Interviewer: The site on this bacterial Archease domain-containing protein mixes aromatic rings, acidic side chains, a lysine and exposed backbone. How does a minibinder cover the greasy parts while satisfying the polar ones?

The target is: MDYRFVDHTGDFALEVEAADPEAAVEATARGLLHLLTDAPESVREVETRPITLEALDGASLLVELGNELLYLFEAEGFLWSRLVLTPGGPSPMEGALEGTLHGEPFDPSRHPIARPFKAVTHHGALLRSDAAGTEARIIVDL

The starting binder is: QEVDYDDEEELKRAIAEMRERFKRYGMDGEKAFEFLELYVDAGEYEAAYAMAKRVLDRREREQ

Computed backbone of the complex, before any changes:
Amino acid sequence: MDYRFVDHTGDFALEVEAADPEAAVEATARGLLHLLTDAPESVREVETRPITLEALDGASLLVELGNELLYLFEAEGFLWSRLVLTPGGPSPMEGALEGTLHGEPFDPSRHPIARPFKAVTHHGALLRSDAAGTEARIIVDL
Amino acid sequence: QEVDYDDEEELKRAIAEMRERFKRYGMDGEKAFEFLELYVDAGEYEAAYAMAKRVLDRREREQ
């Protein structure tokens, strides 16, 4: 598992370590699902949606990703399972991403929700990369 | 603008206002309204208010 959760008195920090920025962003999406539900495998990958985001920097991009995933879930009933970034696409370190979300329509009889999100916050958000790898962090107000 | 999440009565009143906004905009048949009621039925009032506000504010900006 390339992510872990750290409990902060009503907030959860999702912390990611990955080989590169693209893997870190993809793992952030997986980690956000696992924070939302204790049964992430209940989400079938039978529908796809394109996603393109631009933000001021990598940390802001992670926040925009979290907010977009929440909007797709809450407003449109699409529950994501996996993000796959387009090979050769824009770099997350430059605050951009292009990719495909895989998932299905939310079904409350099949998809347990453990931790509804109050907000994905920009405070403490981080995307940092060097020769040793990439670190990502996003804080979710529960 | 500031809802005290520790004041359950204030939070429930704010949720009732969000319900009225959904109905006023004709959104009470949308997925977001179903989610609002799902969270309220589960006792997740803070999340219910936060999601409702998020959805409604974004939809108003997109007008």
């Amino acid at each position: 598992m390339d992510y872990r959760f750290v409990d902060h008195t009503g907030d959860f920090a999702l912390e990611v370590e990955a080989a590169d920025p693209e893997a870190a962003v993809e793992a952030t999406a997986r980690g956000l699902l696992h924070l939302l539900t204790d049964a992430p495998e209940s989400v079938r990958e039978v529908e796809t949606r394109p996603i393109t985001l631009e933000a001021l920097d990598g940390a802001s991009l992670l926040v925009e990703l979290g907010n977009e995933l929440l909007y797709l879930f809450e407003a449109e009933g699409f529950l994501w399972s996996r993000l796959v970034l387009t090979p050769g696409g824009p770099s997350p370190m430059e605050g951009a991403l292009e990719g495909t979300l895989h998932g299905e329509p939310f079904d409350p009889s099949r998809h347990p929700i453990a931790r509804p999100f109050k907000a994905v916050t920009h405070h403490g958000a981080l995307l940092r990369s060097d020769a040793a790898g990439t670190e990502a962090r996003i804080i979710v107000d529960l | 603008q500031e809802v005290d999440y520790d004041d359950e009565e204030e939070l429930k009143r704010a949720i009732a206002e969000m319900r009225e906004r959904f109905k006023r905009y004709g959104m009470d048949g949308e997925k977001a309204f179903e989610f609002l009621e799902l969270y309220v039925d589960a006792g997740e009032y803070e999340a219910a208010y936060a999601m409702a506000k998020r959805v409604l504010d974004r939809r108003e900006r997109e007008q």

Designer: It begins with helix 2 against the target's F73, E74 and F106, and helix 3 spanning E68, Y71, E74 and P116 through K118. All structures and binding outcomes here are computed, not measured. Each design is compared with the parent, the best so far.

Interviewer: Suppose the binder gets A32P+A50S. What happens to binding?

Designer: It would probably weaken. P32 still touches the target's A75, and S50 its K118, but the binder's R54 loses its hydrogen bond to the F117 backbone. Either mutation might disturb its helix.

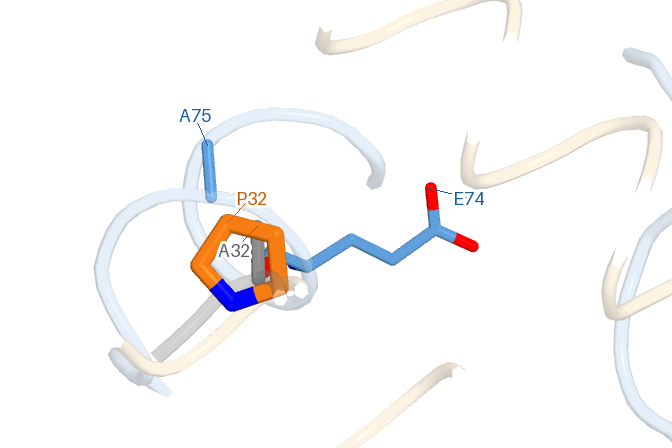
A32P near target E74 and A75, with the old side chain gray, the new orange and target residues blue. Here and below, any dashes link polar atoms that lie close in one sampled model; the text counts only contacts that most of the models share.

Interviewer: Is binding impaired by A42R+A47V?

Designer: No, it's predicted to improve, so this becomes the parent. In helix 2, R42 reaches the target's I113 backbone with a hydrogen bond, where alanine had no lasting contact. In helix 3, the larger V47 meets K118 as well as P116. The binder's A32 also gains a backbone hydrogen bond with target E74. Either mutation could be responsible.

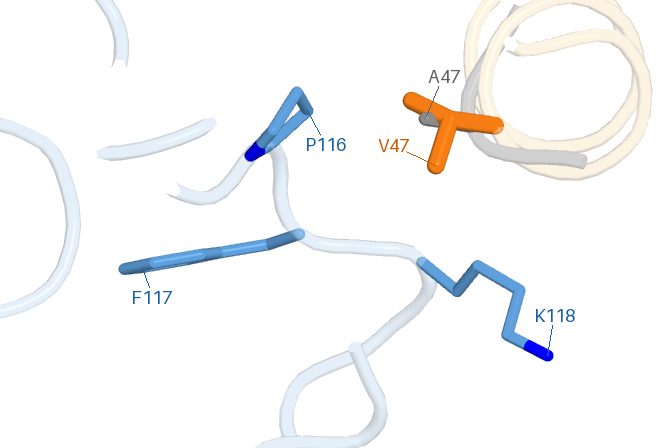
A47V beside target P116, F117 and K118.

Interviewer: How would you classify F35W+Y39I+M51R?

Designer: Strongly affinity-reducing, by prediction. F35 lay against the target's F73, E74 and F106; tryptophan keeps only F73. I39 gives up the tyrosine's contact with P116. R51 adds a salt bridge to E74, but that apparently cannot offset the lost nonpolar contact.

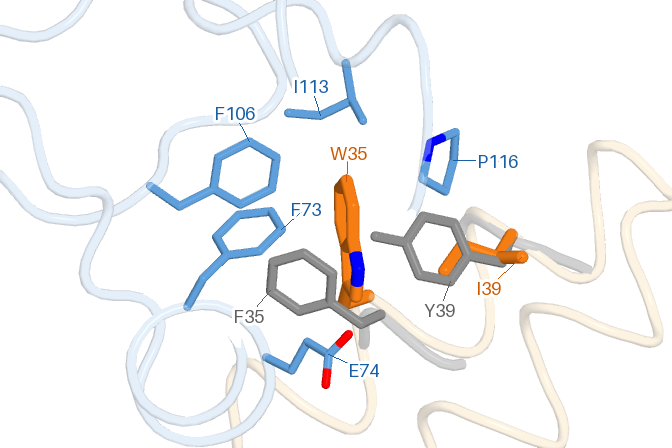
F35W and Y39I with target F73, E74, F106, I113 and P116.

Interviewer: And the effect of E44V+R54Y?

Designer: Predicted to be severely detrimental, with no reliable placement of the binder. E44, in a loop, only grazed the target's P116. R54, in helix 3, touched L70, paired with E74 and hydrogen-bonded to the backbone of F117 and K118. Tyrosine cannot reproduce that charged network, which is the likelier cause.

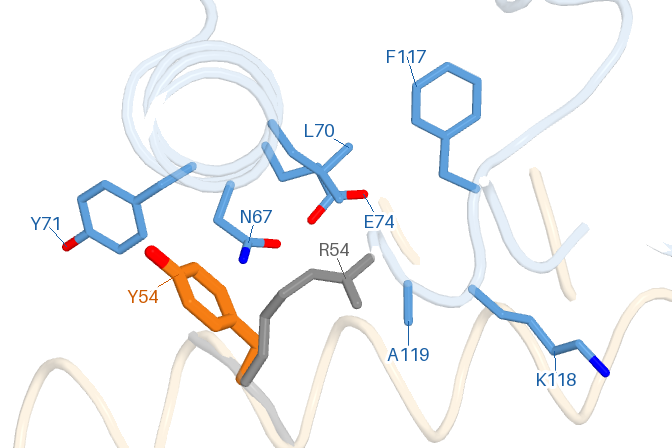
R54Y laid onto the parent's pose, near target L70, E74, F117 and K118.

Interviewer: Suppose we introduce E44S+R54I?

Designer: Binding would likely weaken greatly. The binder sits differently, with S44 off the target and I54 against A75, E76 and G77. Isoleucine's side chain has neither charge nor hydrogen-bond donors to hold the arginine's old partners.

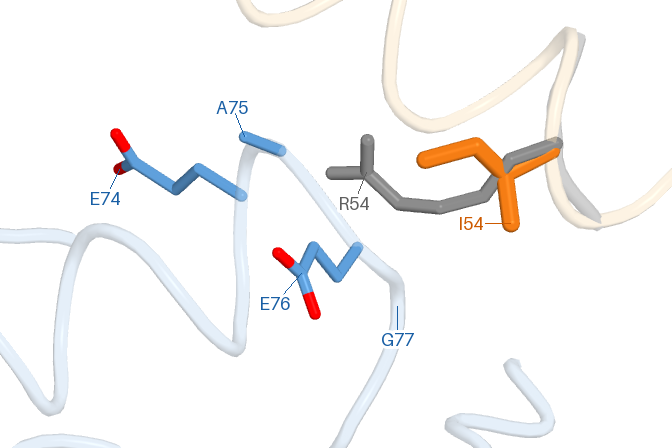
R54I near target E74 through G77, with the old binder laid onto the new pose.

Interviewer: Does K31T+R59H impair binding?

Designer: No, the prediction improves, and both mutations carry forward. In helix 2, the shorter T31 touches the target's A75 and E76, where lysine touched E76 and G77. Position 59 has no persistent contact before or after. That small shift doesn't clearly explain the gain.

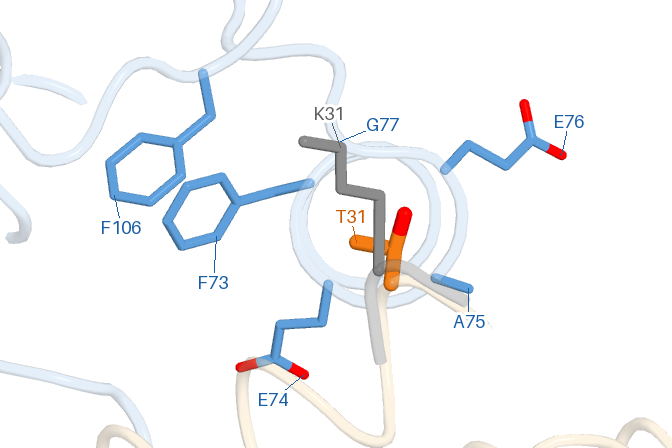
K31T beside target F73 through G77 and F106.

Interviewer: Where does Y5H+F35W+V47K fall?

Designer: It's expected to reduce affinity sharply. H5 loses a faint contact with target K118. W35 retains the phenylalanine's partners this time, and K47 keeps P116 and K118 while adding a hydrogen bond to the L142 backbone. Yet the binder's T31 contacts and R42 hydrogen bond disappear. Perhaps the larger side chains displace helix 2.

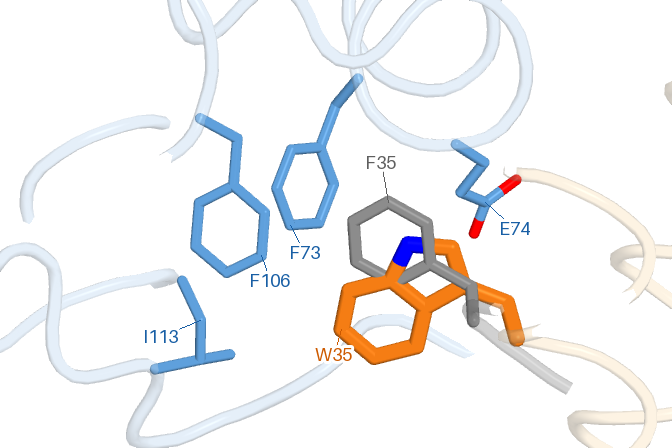
F35W with target F73, E74, F106 and I113.

Interviewer: Is T31K+V47A enhancing, neutral or detrimental?

Designer: Detrimental, in the prediction. Both restore starting residues. K31 keeps the target's E76 but loses A75, and A47 only brushes the P116 to K118 stretch that valine rested against. Valine probably fills that space better, though the mutations aren't separated.

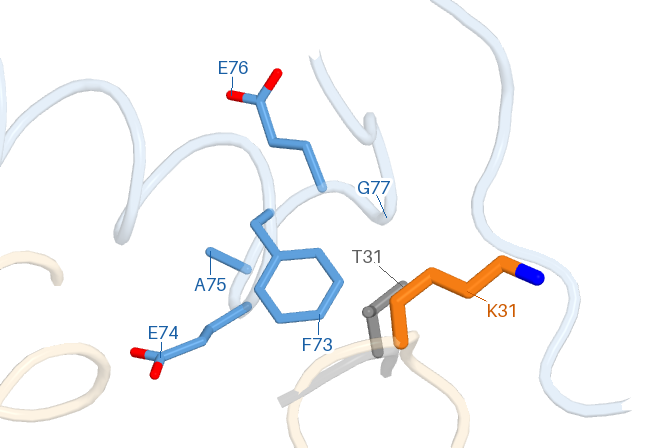
T31K beside target F73 through G77.

Interviewer: What would A32I+E46M+M51R do?

Designer: Probably weaken binding drastically; no dependable arrangement emerges. Methionine cannot keep E46's salt bridge with target K118. Isoleucine may crowd A32's backbone hydrogen bond to E74, and arginine puts a charge where M51 lay against that same glutamate. Any could contribute.

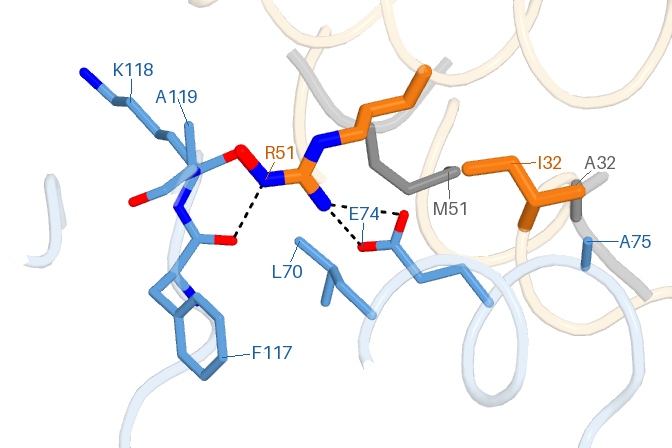
M51R and A32I near target L70, E74, A75 and K118.

Interviewer: Is binding impaired by A32G+E46L?

Designer: Yes, badly, the predictions say, and the binder's position is again uncertain. Leucine removes the charge facing target K118, while glycine may loosen helix 2 where it bonds to E74. Losing E46 is common to this design and the previous one, but both also alter A32.

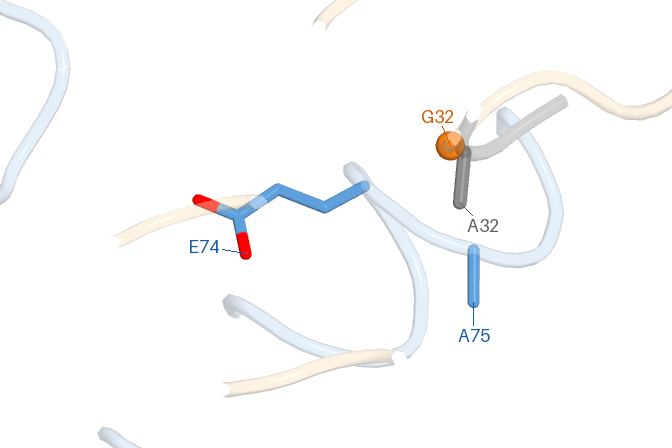
A32G beside target E74 and A75.

Interviewer: How do you classify E44M+R54I?

Designer: As heavily affinity-reducing in the model, with no trustworthy pose. E44 touched the target's P116, while R54 tied E74 to the F117 and K118 backbone. Different replacements at 44 give similar outcomes, which points toward the missing arginine.

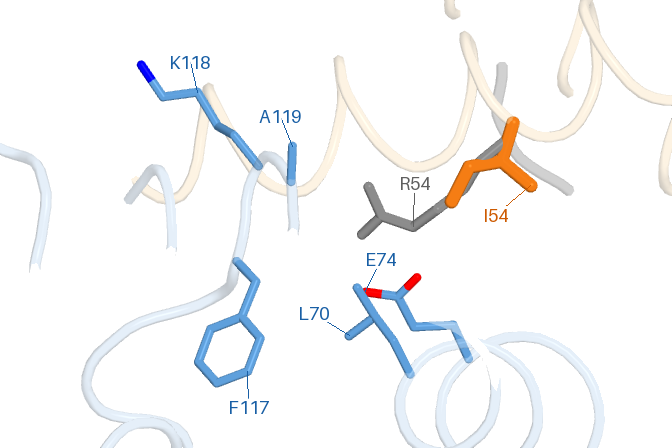
R54I laid onto the parent's pose, with target L70, E74, F117, K118 and A119.

Interviewer: And the effect of D28E+F35L+L38I?

Designer: Enhancing, by prediction, making this the parent. Leucine keeps F35's partners, the target's F73, E74 and F106, so a ring isn't required. Position 38 trades a light touch on I113 for one on P108, and loop position 28 stays off the target. The binder's T31 shifts to E74 and G77, and E34 gains P108. Helix 2 may settle better around the smaller leucine, though no mutation is isolated.

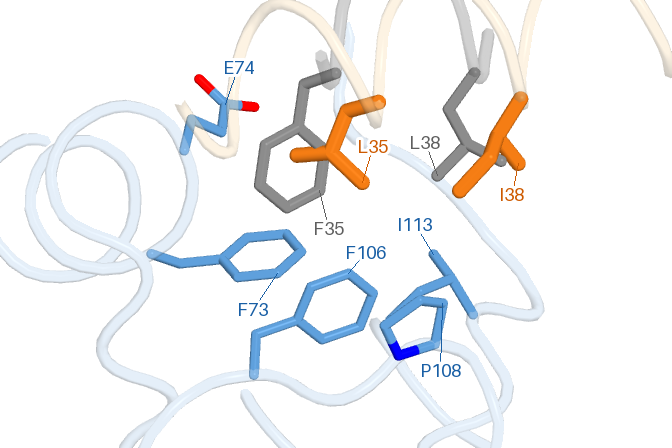
F35L and L38I with target F73, E74, F106, P108 and I113.

Interviewer: Suppose A32P+F33Y+E34I goes in?

Designer: Probably little change, and the parent stays. Proline, lacking an amide hydrogen, replaces A32's backbone hydrogen bond with close contact against target E74 and A75. I34 touches P108 as glutamate did, and position 33 remains outside the interface.

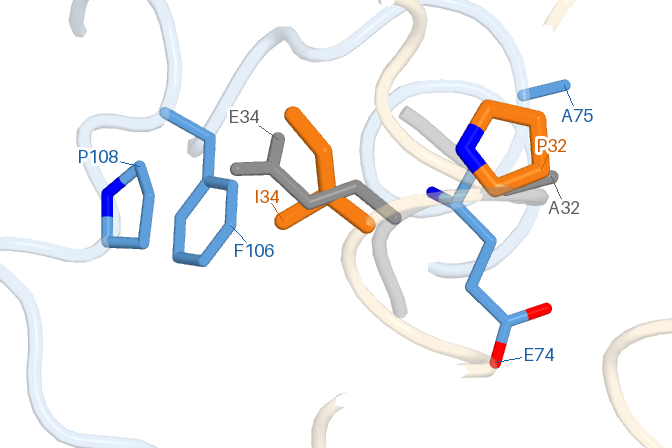
A32P and E34I near target E74, A75, F106 and P108.

Interviewer: Does A32P+A50S impair binding in this parent?

Designer: No, predicted binding is roughly preserved, so nothing is adopted. P32 again trades the hydrogen bond for contact with target E74 and A75, and S50 stays against K118. Unlike in the starting binder, R54 keeps its bond to F117, suggesting that this pair's cost depends on its surroundings.

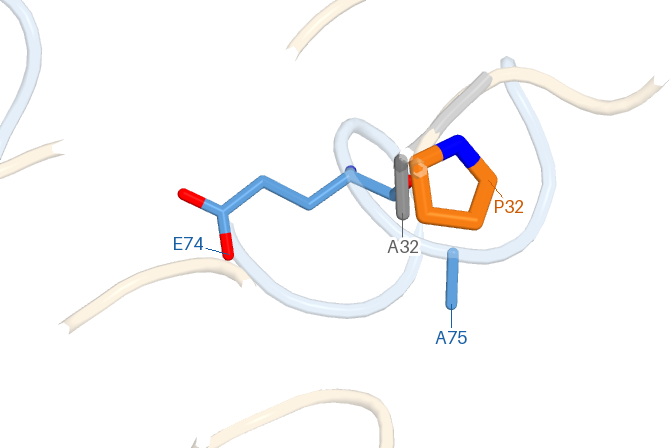
A32P next to target E74 and A75.

Interviewer: How would you class T31W+L35Y+R42V?

Designer: Affinity-reducing by a wide predicted margin. W31 leaves the target's E74 and reaches E76 and F106, while Y35 keeps F106 but loses F73 and E74. V42 cannot make the arginine's hydrogen bond to I113. Bulky rings plausibly push helix 2 out of place as that link disappears.

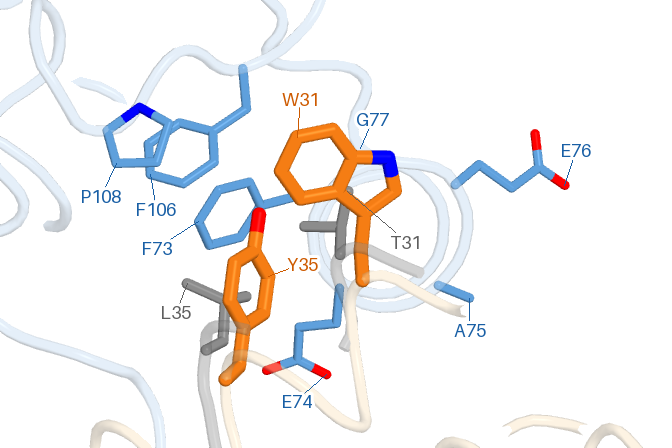
T31W and L35Y with target F73 through G77, F106 and P108.

Interviewer: What is the effect of E30Q+R42L+R54T?

Designer: Highly detrimental, as modelled. Loop position 30 skims target A75 either way. L42 swaps the backbone hydrogen bond for nonpolar contact with I113 and P116, and the short T54 loses all the arginine's partners. The binder's Y39 gains a hydrogen bond to E74, apparently too little compensation. Here E44 is intact, adding to the suspicion that R54 matters, although R42 changes too.

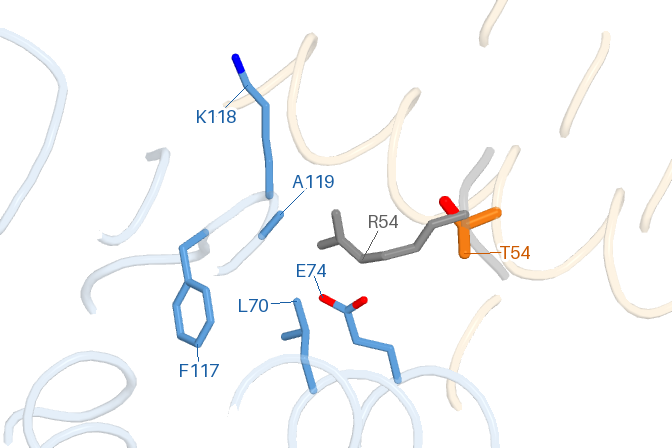
R54T with target L70, E74, F117, K118 and A119.

Interviewer: Which design is best overall?

Designer: The one combining A42R+A47V, K31T+R59H and D28E+F35L+L38I. It has a confidently modelled interface and is predicted to bind far better than the start.

Its sequence is: QEVDYDDEEELKRAIAEMRERFKRYGMEGETAFELLEIYVDRGEYEVAYAMAKRVLDRHEREQ

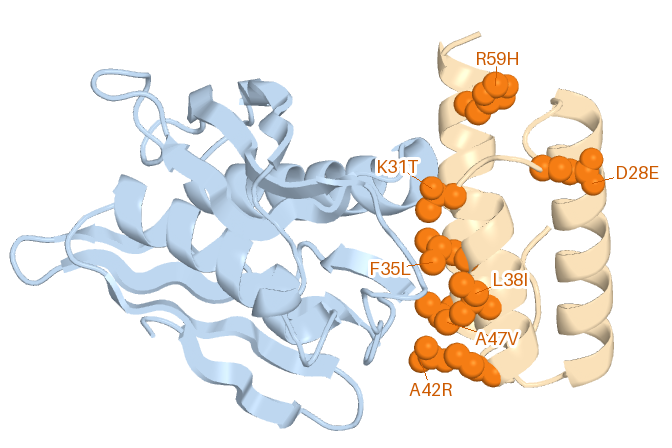
The final complex, target pale blue and binder pale orange, with side chains that differ from the start as orange spheres.

Interviewer: So what does this target want from a binder?

Designer: The predictions favor arginine at binder position 54, linking target E74 to the F117 and K118 backbone. Around it, they favor E46 pairing with K118, R58 with E68, and R42 reaching the I113 backbone. Moderate hydrophobic side chains fill the gaps: L35 against F73 and F106, V47 along P116 through K118, and M51 and V55 beside E74. Y39 covers P116, and compact residues suit 31 and 32.

They disfavor designs that remove the charge at 54 or 46, put tryptophan or tyrosine at 35, or add a charge at 47 or 51. Because those mutations always came with others, each preference remains an inference.